User: The target is a YokE-like PH domain-containing protein from Caryophanon, possibly just one domain of it. Its sequence is: MFFLRKLQNERTLQRIYIGHGHPITRYRQSIAYSEAQVIQQHERILASIAVQLPEAIHRHMYGLLVATSERLLFITSSRHYGSFFDIYPYDTIEQLRTRRLKQTEIVLRFRRMEKVFIVSFVDERLSEFRQVIRAQMQPSS

The starting binder is a nanobody, numbered sequentially along its chain: QVQLVESGGGLVQAGGSLRLSCAASGFKFPFSNMYWYRQAPGKEREWVAAIMPPKKPKEYADSVKGRFTISRDNAKNTVYLQMNSLKPEDTAVYYCYVNHFTTYWGQGTQVTVSA

Structure prediction before any mutation:
Amino acid sequence: MFFLRKLQNERTLQRIYIGHGHPITRYRQSIAYSEAQVIQQHERILASIAVQLPEAIHRHMYGLLVATSERLLFITSSRHYGSFFDIYPYDTIEQLRTRRLKQTEIVLRFRRMEKVFIVSFVDERLSEFRQVIRAQMQPSS
Amino acid sequence: QVQLVESGGGLVQAGGSLRLSCAASGFKFPFSNMYWYRQAPGKEREWVAAIMPPKKPKEYADSVKGRFTISRDNAKNTVYLQMNSLKPEDTAVYYCYVNHFTTYWGQGTQVTVSA
């Protein structure tokens, strides 16, 4: 019988995905989707931050940028847009940048494209998140 | 601009096979991750399979592992989903998806699996 992950309480999930003290309301459905259907049994979450897609593309699309032991993920779930996730293999990420415009953004550069995420809560978790991704981008023999 | 057009859906008996196609245009197809999702009536859309640039593994939802195979033909800018050993539970609208600067979804193709 398969053991479900929904035994963790909301305070623990808040700490894991977005950080203690940050409002969970906009991310609750994405967290539930991640736990129920995205993170595989053998995957460990190494770091996670709350993000938004640029508003010019999708009005208020809130989601999670989750670094696992296997891959980097963008995970979103909402009534309006539905549930989906994107997979970014660590070895396809050529550069990770942070830039400050009106809002703080993470920019992932791949071979011939970039992905941009607006950081919802700018604090020390962002620095830790970047360090985790950079460590995972290093080749292993 | 970006267009995704699914085809190949239809009615099939349980245990049968279908091959879906997603023709893509308006972006640099060989460098993009491509995804299949499906949505059954009254259910949330769920991920089925992903294929990344040629050097990376294909990934599948647990419910379809061993039965479905995702593939791509970069010369034709087309992603395929080979569906074998179909079950009534596979009945859904199947969507092609890409995130290329922003999210794009196809219009979907209906797959109906009869008992």
């Amino acid at each position: 019988m398969f053991f479900l992950r929904k035994l963790q309480n909301e305070r623990t999930l808040q700490r894991i995905y977005i950080g203690h003290g940050h409002p969970i309301t906009r991310y609750r459905q994405s967290i539930a989707y991640s736990e129920a259907q995205v993170i595989q049994q053998h995957e460990r979450i190494l770091a996670s931050i709350a993000v938004q897609l640029p508003e010019a593309i999708h009005r208020h699309m809130y989601g999670l940028l989750v670094a696992t032991s296997e891959r980097l993920l963008f995970i979103t779930s909402s009534r309006h847009y539905g549930s989906f996730f994107d997979i970014y293999p660590y070895d396809t990420i050529e550069q990770l940048r942070t830039r400050r415009l009106k809002q703080t953004e993470i920019v992932l550069r791949f071979r011939r494209m970039e992905k941009v995420f607006i950081v919802s809560f700018v604090d020390e978790r962002l620095s830790e998140f970047r360090q985790v991704i950079r460590a995972q981008m290093q080749p292993s023999s | 601009q970006v267009q995704l057009v699914e085809s190949g859906g239809g009615l099939v008996q349980a245990g049968g096979s279908l091959r879906l196609s997603c023709a893509a245009s308006g972006f640099k197809f060989p460098f993009s991750n491509m995804y299949w999702y499906r949505q059954a009536p009254g259910k949330e859309r769920e991920w089925v399979a992903a294929i990344m640039p040629p050097k990376k593994p294909k990934e599948y939802a647990d419910s379809v592992k061993g039965r479905f195979t995702i593939s791509r033909d970069n010369a034709k800018n087309t992603v395929y989903l080979q569906m074998n050993s179909l079950k009534p539970e596979d009945t859904a609208v199947y969507y092609c998806y890409v995130n290329h600067f922003t999210t794009y979804w196809g219009q979907g193709t209906q797959v109906t699996v009869s008992a």

Where is the site?

Reply: It spans the target's S83 to Y88 strand and nearby residues, including H58, R71, P89, D91, R111, R112 and K115. All structures and binding outcomes here are computer predictions, not measurements.

User: The first trial makes Y35K in CDR1 and T103L in CDR3. The starting design has no reliable pose, so its contacts are unknown. Do these mutations make it less effective?

Reply: Yes, it is predicted to bind less well. The variant has no reliable pose either, so contacts cannot explain why.

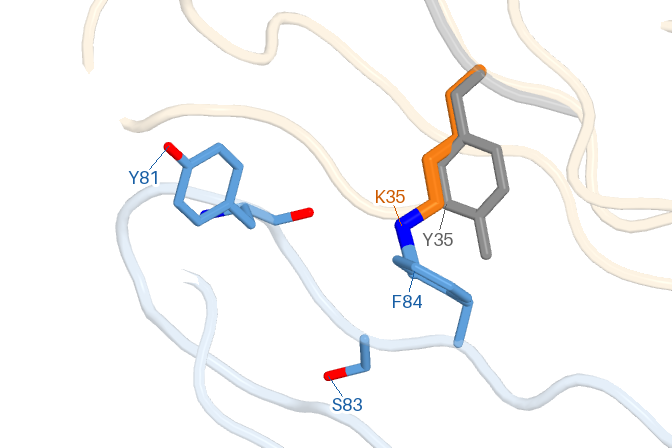
Y35K near target Y81, S83 and F84, with the old binder laid onto the new pose, the old side chain gray, the new one orange and target residues blue. Only one of the repeated predictions is pictured each time, with dashes for its possible hydrogen bonds; the text goes by what most predictions agree on, which may be fewer bonds.

User: Evaluate K56D, a charge reversal in CDR2, against the starting design.

Reply: It probably underperforms. The pose remains uncertain, and the mutation is dropped.

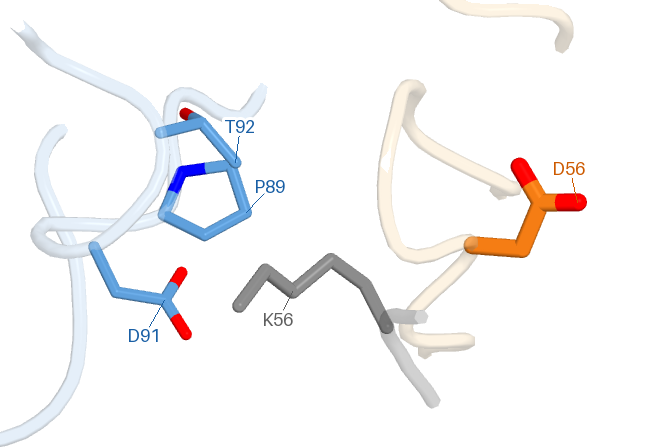
K56D near target P89, D91 and T92.

User: How does E59D in CDR2, with Y97K in CDR3, compare?

Reply: Its predicted affinity falls short of the start's, again with no dependable contacts to interpret.

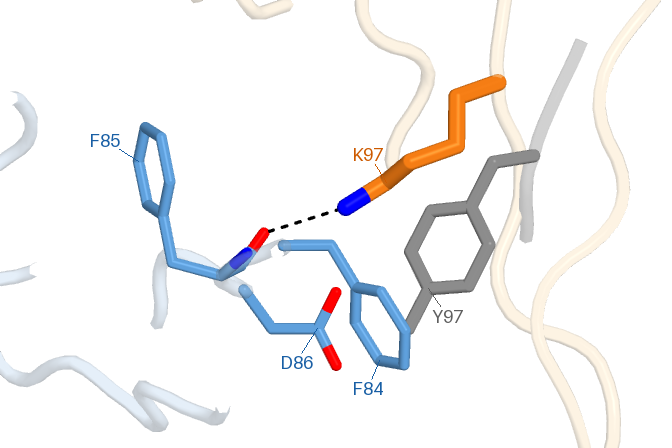
Y97K near target F84, F85 and D86.

User: Does Y35H with T103G reduce the binder's hold?

Reply: Yes, the modelled hold is reduced. Placement is still unresolved, and the start remains the best design so far.

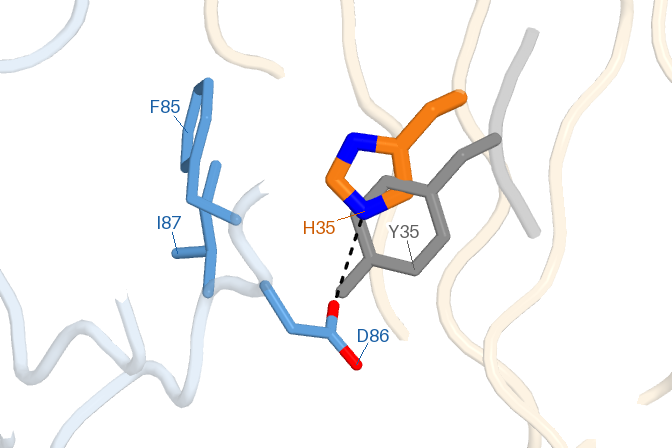
Y35H near target F85, D86 and I87.

User: Do H100D and T103H, both in CDR3, make the binder less effective?

Reply: No, it is predicted to be far more effective, and a defined pose appears. Binder D100 hydrogen-bonds through its backbone to target K115. Binder H103 hydrogen-bonds to target H58 and D86 and rests against F84. Histidine's flat, polar ring plausibly suits this mixed surface, though neither mutation is isolated. Both are carried forward.

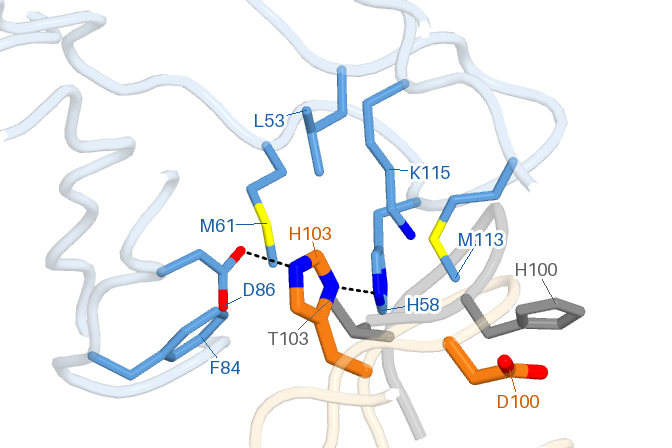
T103H and H100D near target H58, F84, D86 and K115.

User: Binder F31 in CDR1 lies against target R112. Evaluate F31Y.

Reply: It probably matches the best design so far. Tyrosine keeps that packing, while binder H103 loses its hydrogen bond to target H58. The added hydroxyl seems to offer little, so F31 stays.

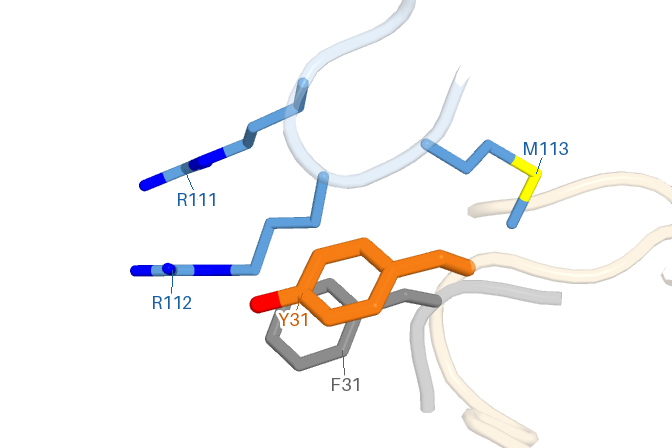
F31Y near target R111, R112 and M113.

User: Binder E59 forms a salt bridge with target R71, and binder T102 hydrogen-bonds to target H58. How does E59D with T102L compare?

Reply: It falls short in predicted affinity. D59 keeps the bridge, L102 trades the hydrogen bond for packing against target I57 and H58, and binder D100 loses its bond to target K115. The shorter acid may reach less comfortably, but either mutation could be responsible.

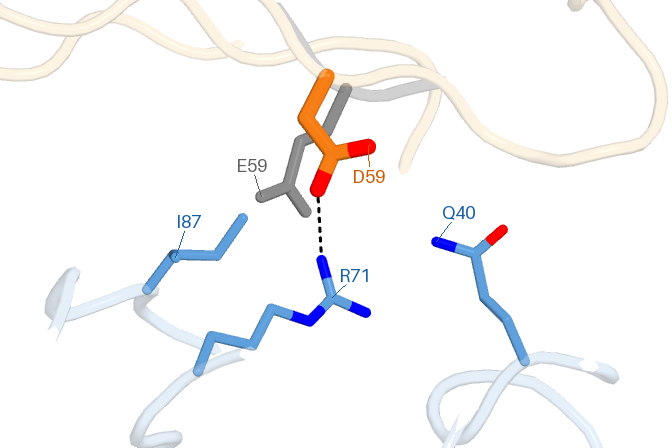
E59D near target Q40, R71 and I87.

User: In CDR3, N99 hydrogen-bonds to target D86 and K115 and packs against D86, while F101 only grazes target I57 and K115. Does N99R with F101M reduce the hold?

Reply: Yes, the predicted hold drops sharply, and the pose becomes unreliable. A long, positive arginine may fit poorly where a small amide links an acid and a lysine, though F101M could contribute.

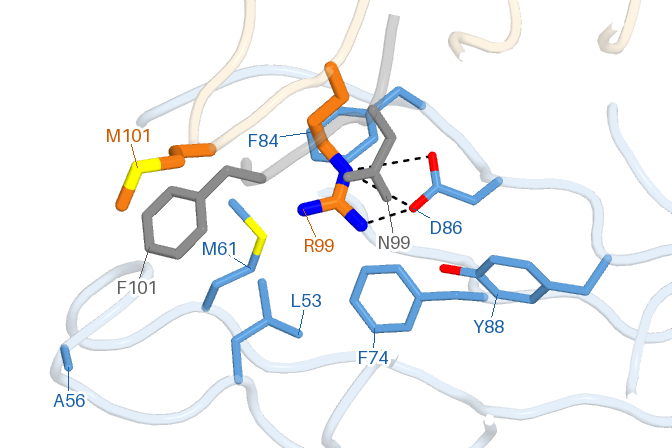
N99R and F101M near target L53, F84, D86 and Y88.

User: Binder Y97 lies against target F84 and hydrogen-bonds to D86. Does Y97R, with N99T at that linking asparagine, make the binder less effective?

Reply: Yes, it is predicted to be less effective. R97 still meets target F84, forms a salt bridge with D86 and bonds to the F85 backbone, but T99 bonds only to D86. Contacts shift elsewhere too: binder Y35 gains a bond to target D86 but stops packing on I87, and binder K56 loses its bridge to target D91. The new bonds apparently fail to repay the disruption.

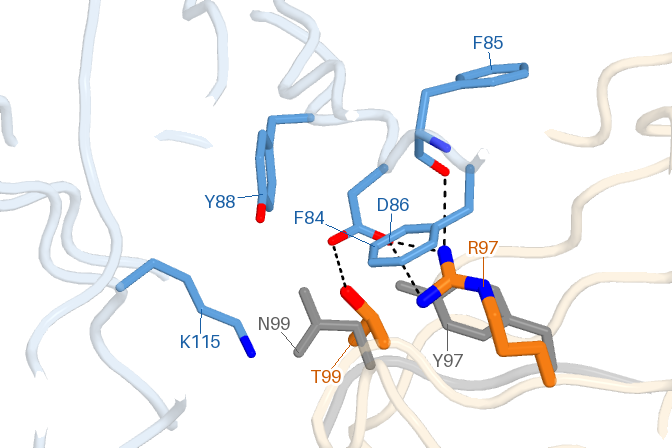
Y97R and N99T near target F84, F85, D86 and K115.

User: In CDR2, M52 packs against target I87 and P89, while P57 has no consistent contact. Evaluate M52F with P57R.

Reply: It probably outperforms the best design so far. F52 covers the same two residues, and R57 lies against target P89 and takes over the D91 salt bridge from binder K56. Binder W47 also gains contact with target I87. A ring on the hydrophobic patch and a positive charge beside the acid both make sense, though their shares are unknown. Both are kept.

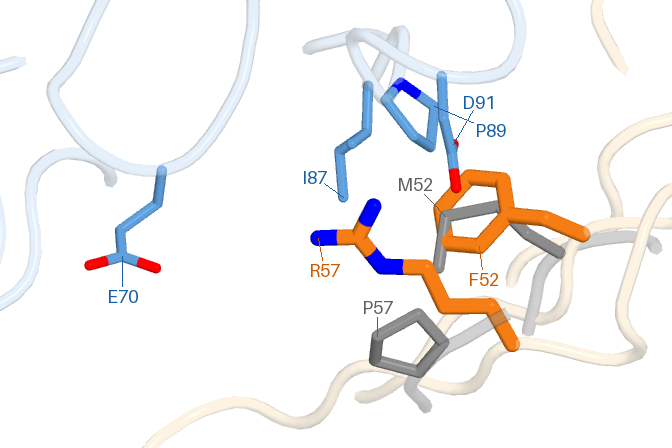
M52F and P57R near target I87, P89 and D91.

User: Binder D100 has that backbone hydrogen bond to target K115. How does D100R compare?

Reply: It falls far short in predicted affinity. The bond disappears, and R100 merely brushes target M113 and K115. Its bulk, and its positive charge beside a lysine, probably work against it.

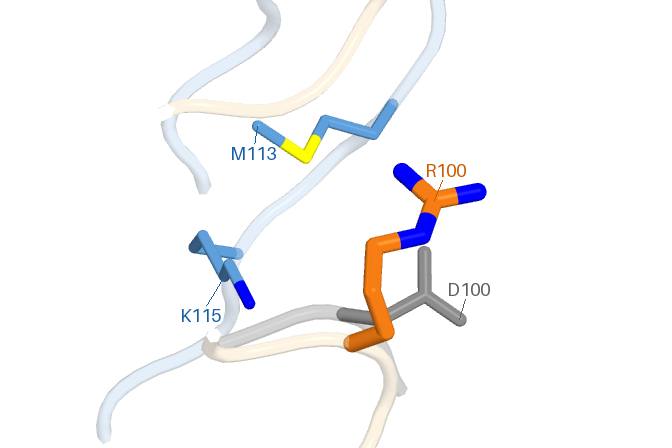
D100R near target M113 and K115.

User: With binder F31 against target R112 and D100 bonded to K115, does F31W with D100H reduce the hold?

Reply: Yes, the modelled hold is much weaker. W31 reaches both target R111 and R112, but H100 finds no stable partner. Binder N99 loses its bond to target K115, and binder T102 and H103 lose contacts with target H58. A bulky residue at 100 may unsettle CDR3, although the tryptophan cannot be cleared.

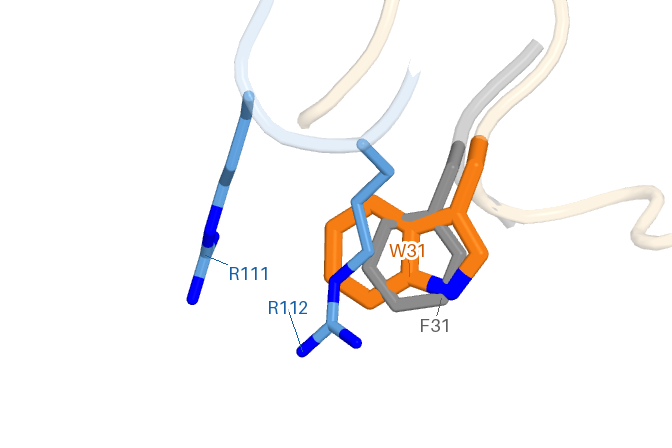
F31W near target R111 and R112.

User: Does T102I, replacing the threonine bonded to target H58, make the binder less effective?

Reply: No, it is predicted to be about equally effective, so T102 stays. I102 packs against target I57 and H58. Binder H103 gains a backbone bond to H58, while binder D100 loses its bond to target K115. These changes seem to balance, hinting that E59D caused the earlier decline with T102L, though leucine and isoleucine differ.

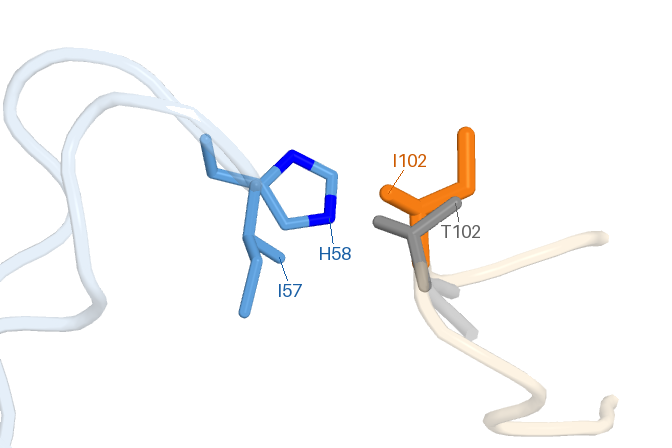
T102I near target I57 and H58.

User: Binder A50 in CDR2 lightly touches target I87. Evaluate A50P.

Reply: It probably underperforms by a wide margin. P50 packs against I87 and binder R45 gains a backbone bond to target Y33, but binder N33 loses its bond to the I87 backbone. Proline is rigid and lacks a backbone NH, so it may distort the binder's sheet.

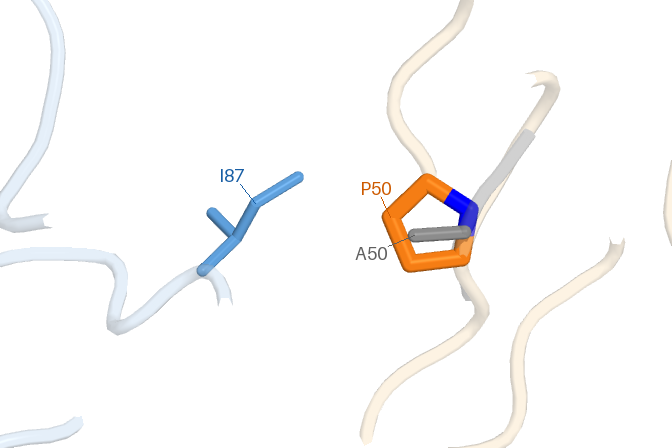
A50P near target I87.

User: Binder Y35 packs against target D86 and I87 and hydrogen-bonds to the I87 backbone. How does Y35R compare?

Reply: Its predicted affinity is far lower, and no reliable pose remains. Tyrosine probably supplies a ring and a well-placed hydroxyl that arginine cannot mimic. The earlier variants carrying lysine or histidine here are consistent with that, though each had another mutation.

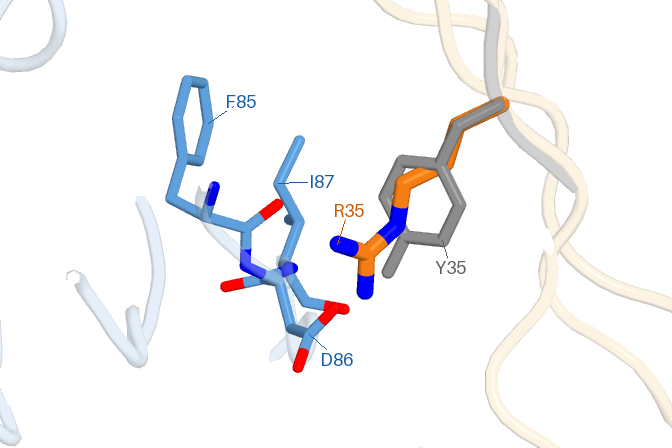
Y35R near target F85, D86 and I87, with the variant laid onto the earlier design's pose.

User: Does D100S, at the residue whose backbone bonds to target K115, reduce the hold?

Reply: No, the predicted hold becomes firmer, and S100 is carried forward. The backbone bond persists, so contacts alone do not explain the gain. Given the results with arginine and histidine, small size seems to matter more here than negative charge.

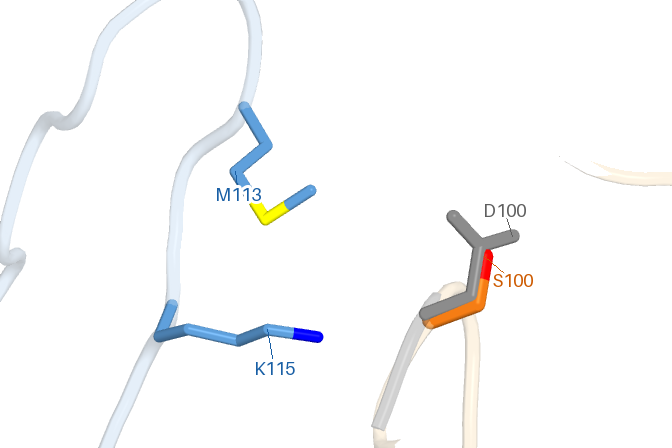
D100S near target M113 and K115.

User: Neither P30 in CDR1 nor P54 in CDR2 contacts the target consistently. Does P30K with P54L make the binder less effective?

Reply: Yes, it is predicted to be far less effective. L54 meets target R111 and K30 finds no lasting partner, while binder T102 and H103 lose their hold on target H58. One or both prolines may shape the loops that position the binder.

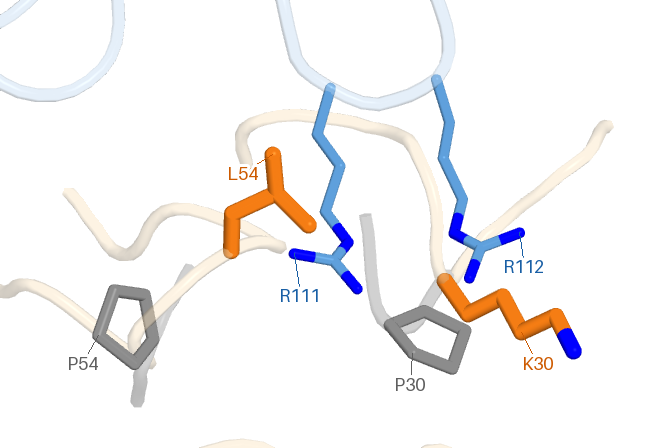
P54L and P30K near target R111 and R112.

User: Which design is best overall?

Reply: The one carrying M52F, P57R, H100S and T103H relative to the start. It is predicted to bind far better, with a confidently modelled interface: QVQLVESGGGLVQAGGSLRLSCAASGFKFPFSNMYWYRQAPGKEREWVAAIFPPKKRKEYADSVKGRFTISRDNAKNTVYLQMNSLKPEDTAVYYCYVNSFTHYWGQGTQVTVSA

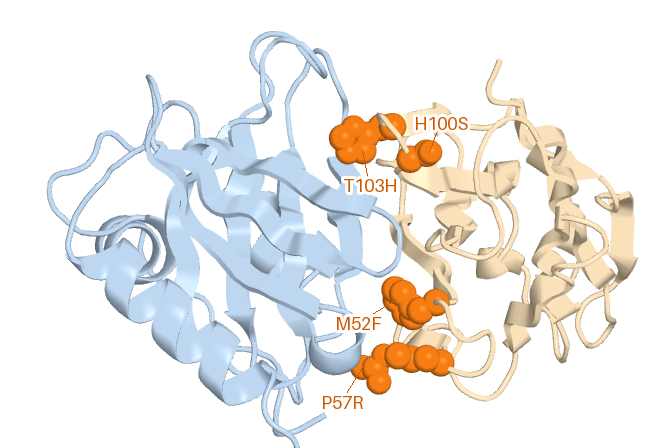
The final complex, with the target pale blue, the binder pale orange and side chains differing from the start as orange spheres.

User: What does this target want from a binder?

Reply: The predictions favor aromatic side chains along the target's strand and the adjoining P89: binder Y37, Y97, H103 and W105 against F84, and Y35, W47 and F52 against I87. Binder N33, Y35 and Y37 hydrogen-bond to the strand's backbone, while Y97, N99 and H103 bond to target D86. The compact amide of N99 also links target Y88 and K115.

Around the edge, they favor complementary charges, binder R57 for target D91 and binder E59 for target R71, plus a small residue at binder 100, preferably serine. Position 31 accepts phenylalanine or tyrosine, and 102 threonine or isoleucine.

They disfavor arginine at 35 or 100 and proline at 50. Less certainly, since those mutations came in pairs, they argue against replacing Y97, N99 or the prolines at 30 and 54. An added contact seems to be worth little if it disturbs the hydrogen bonds already in place.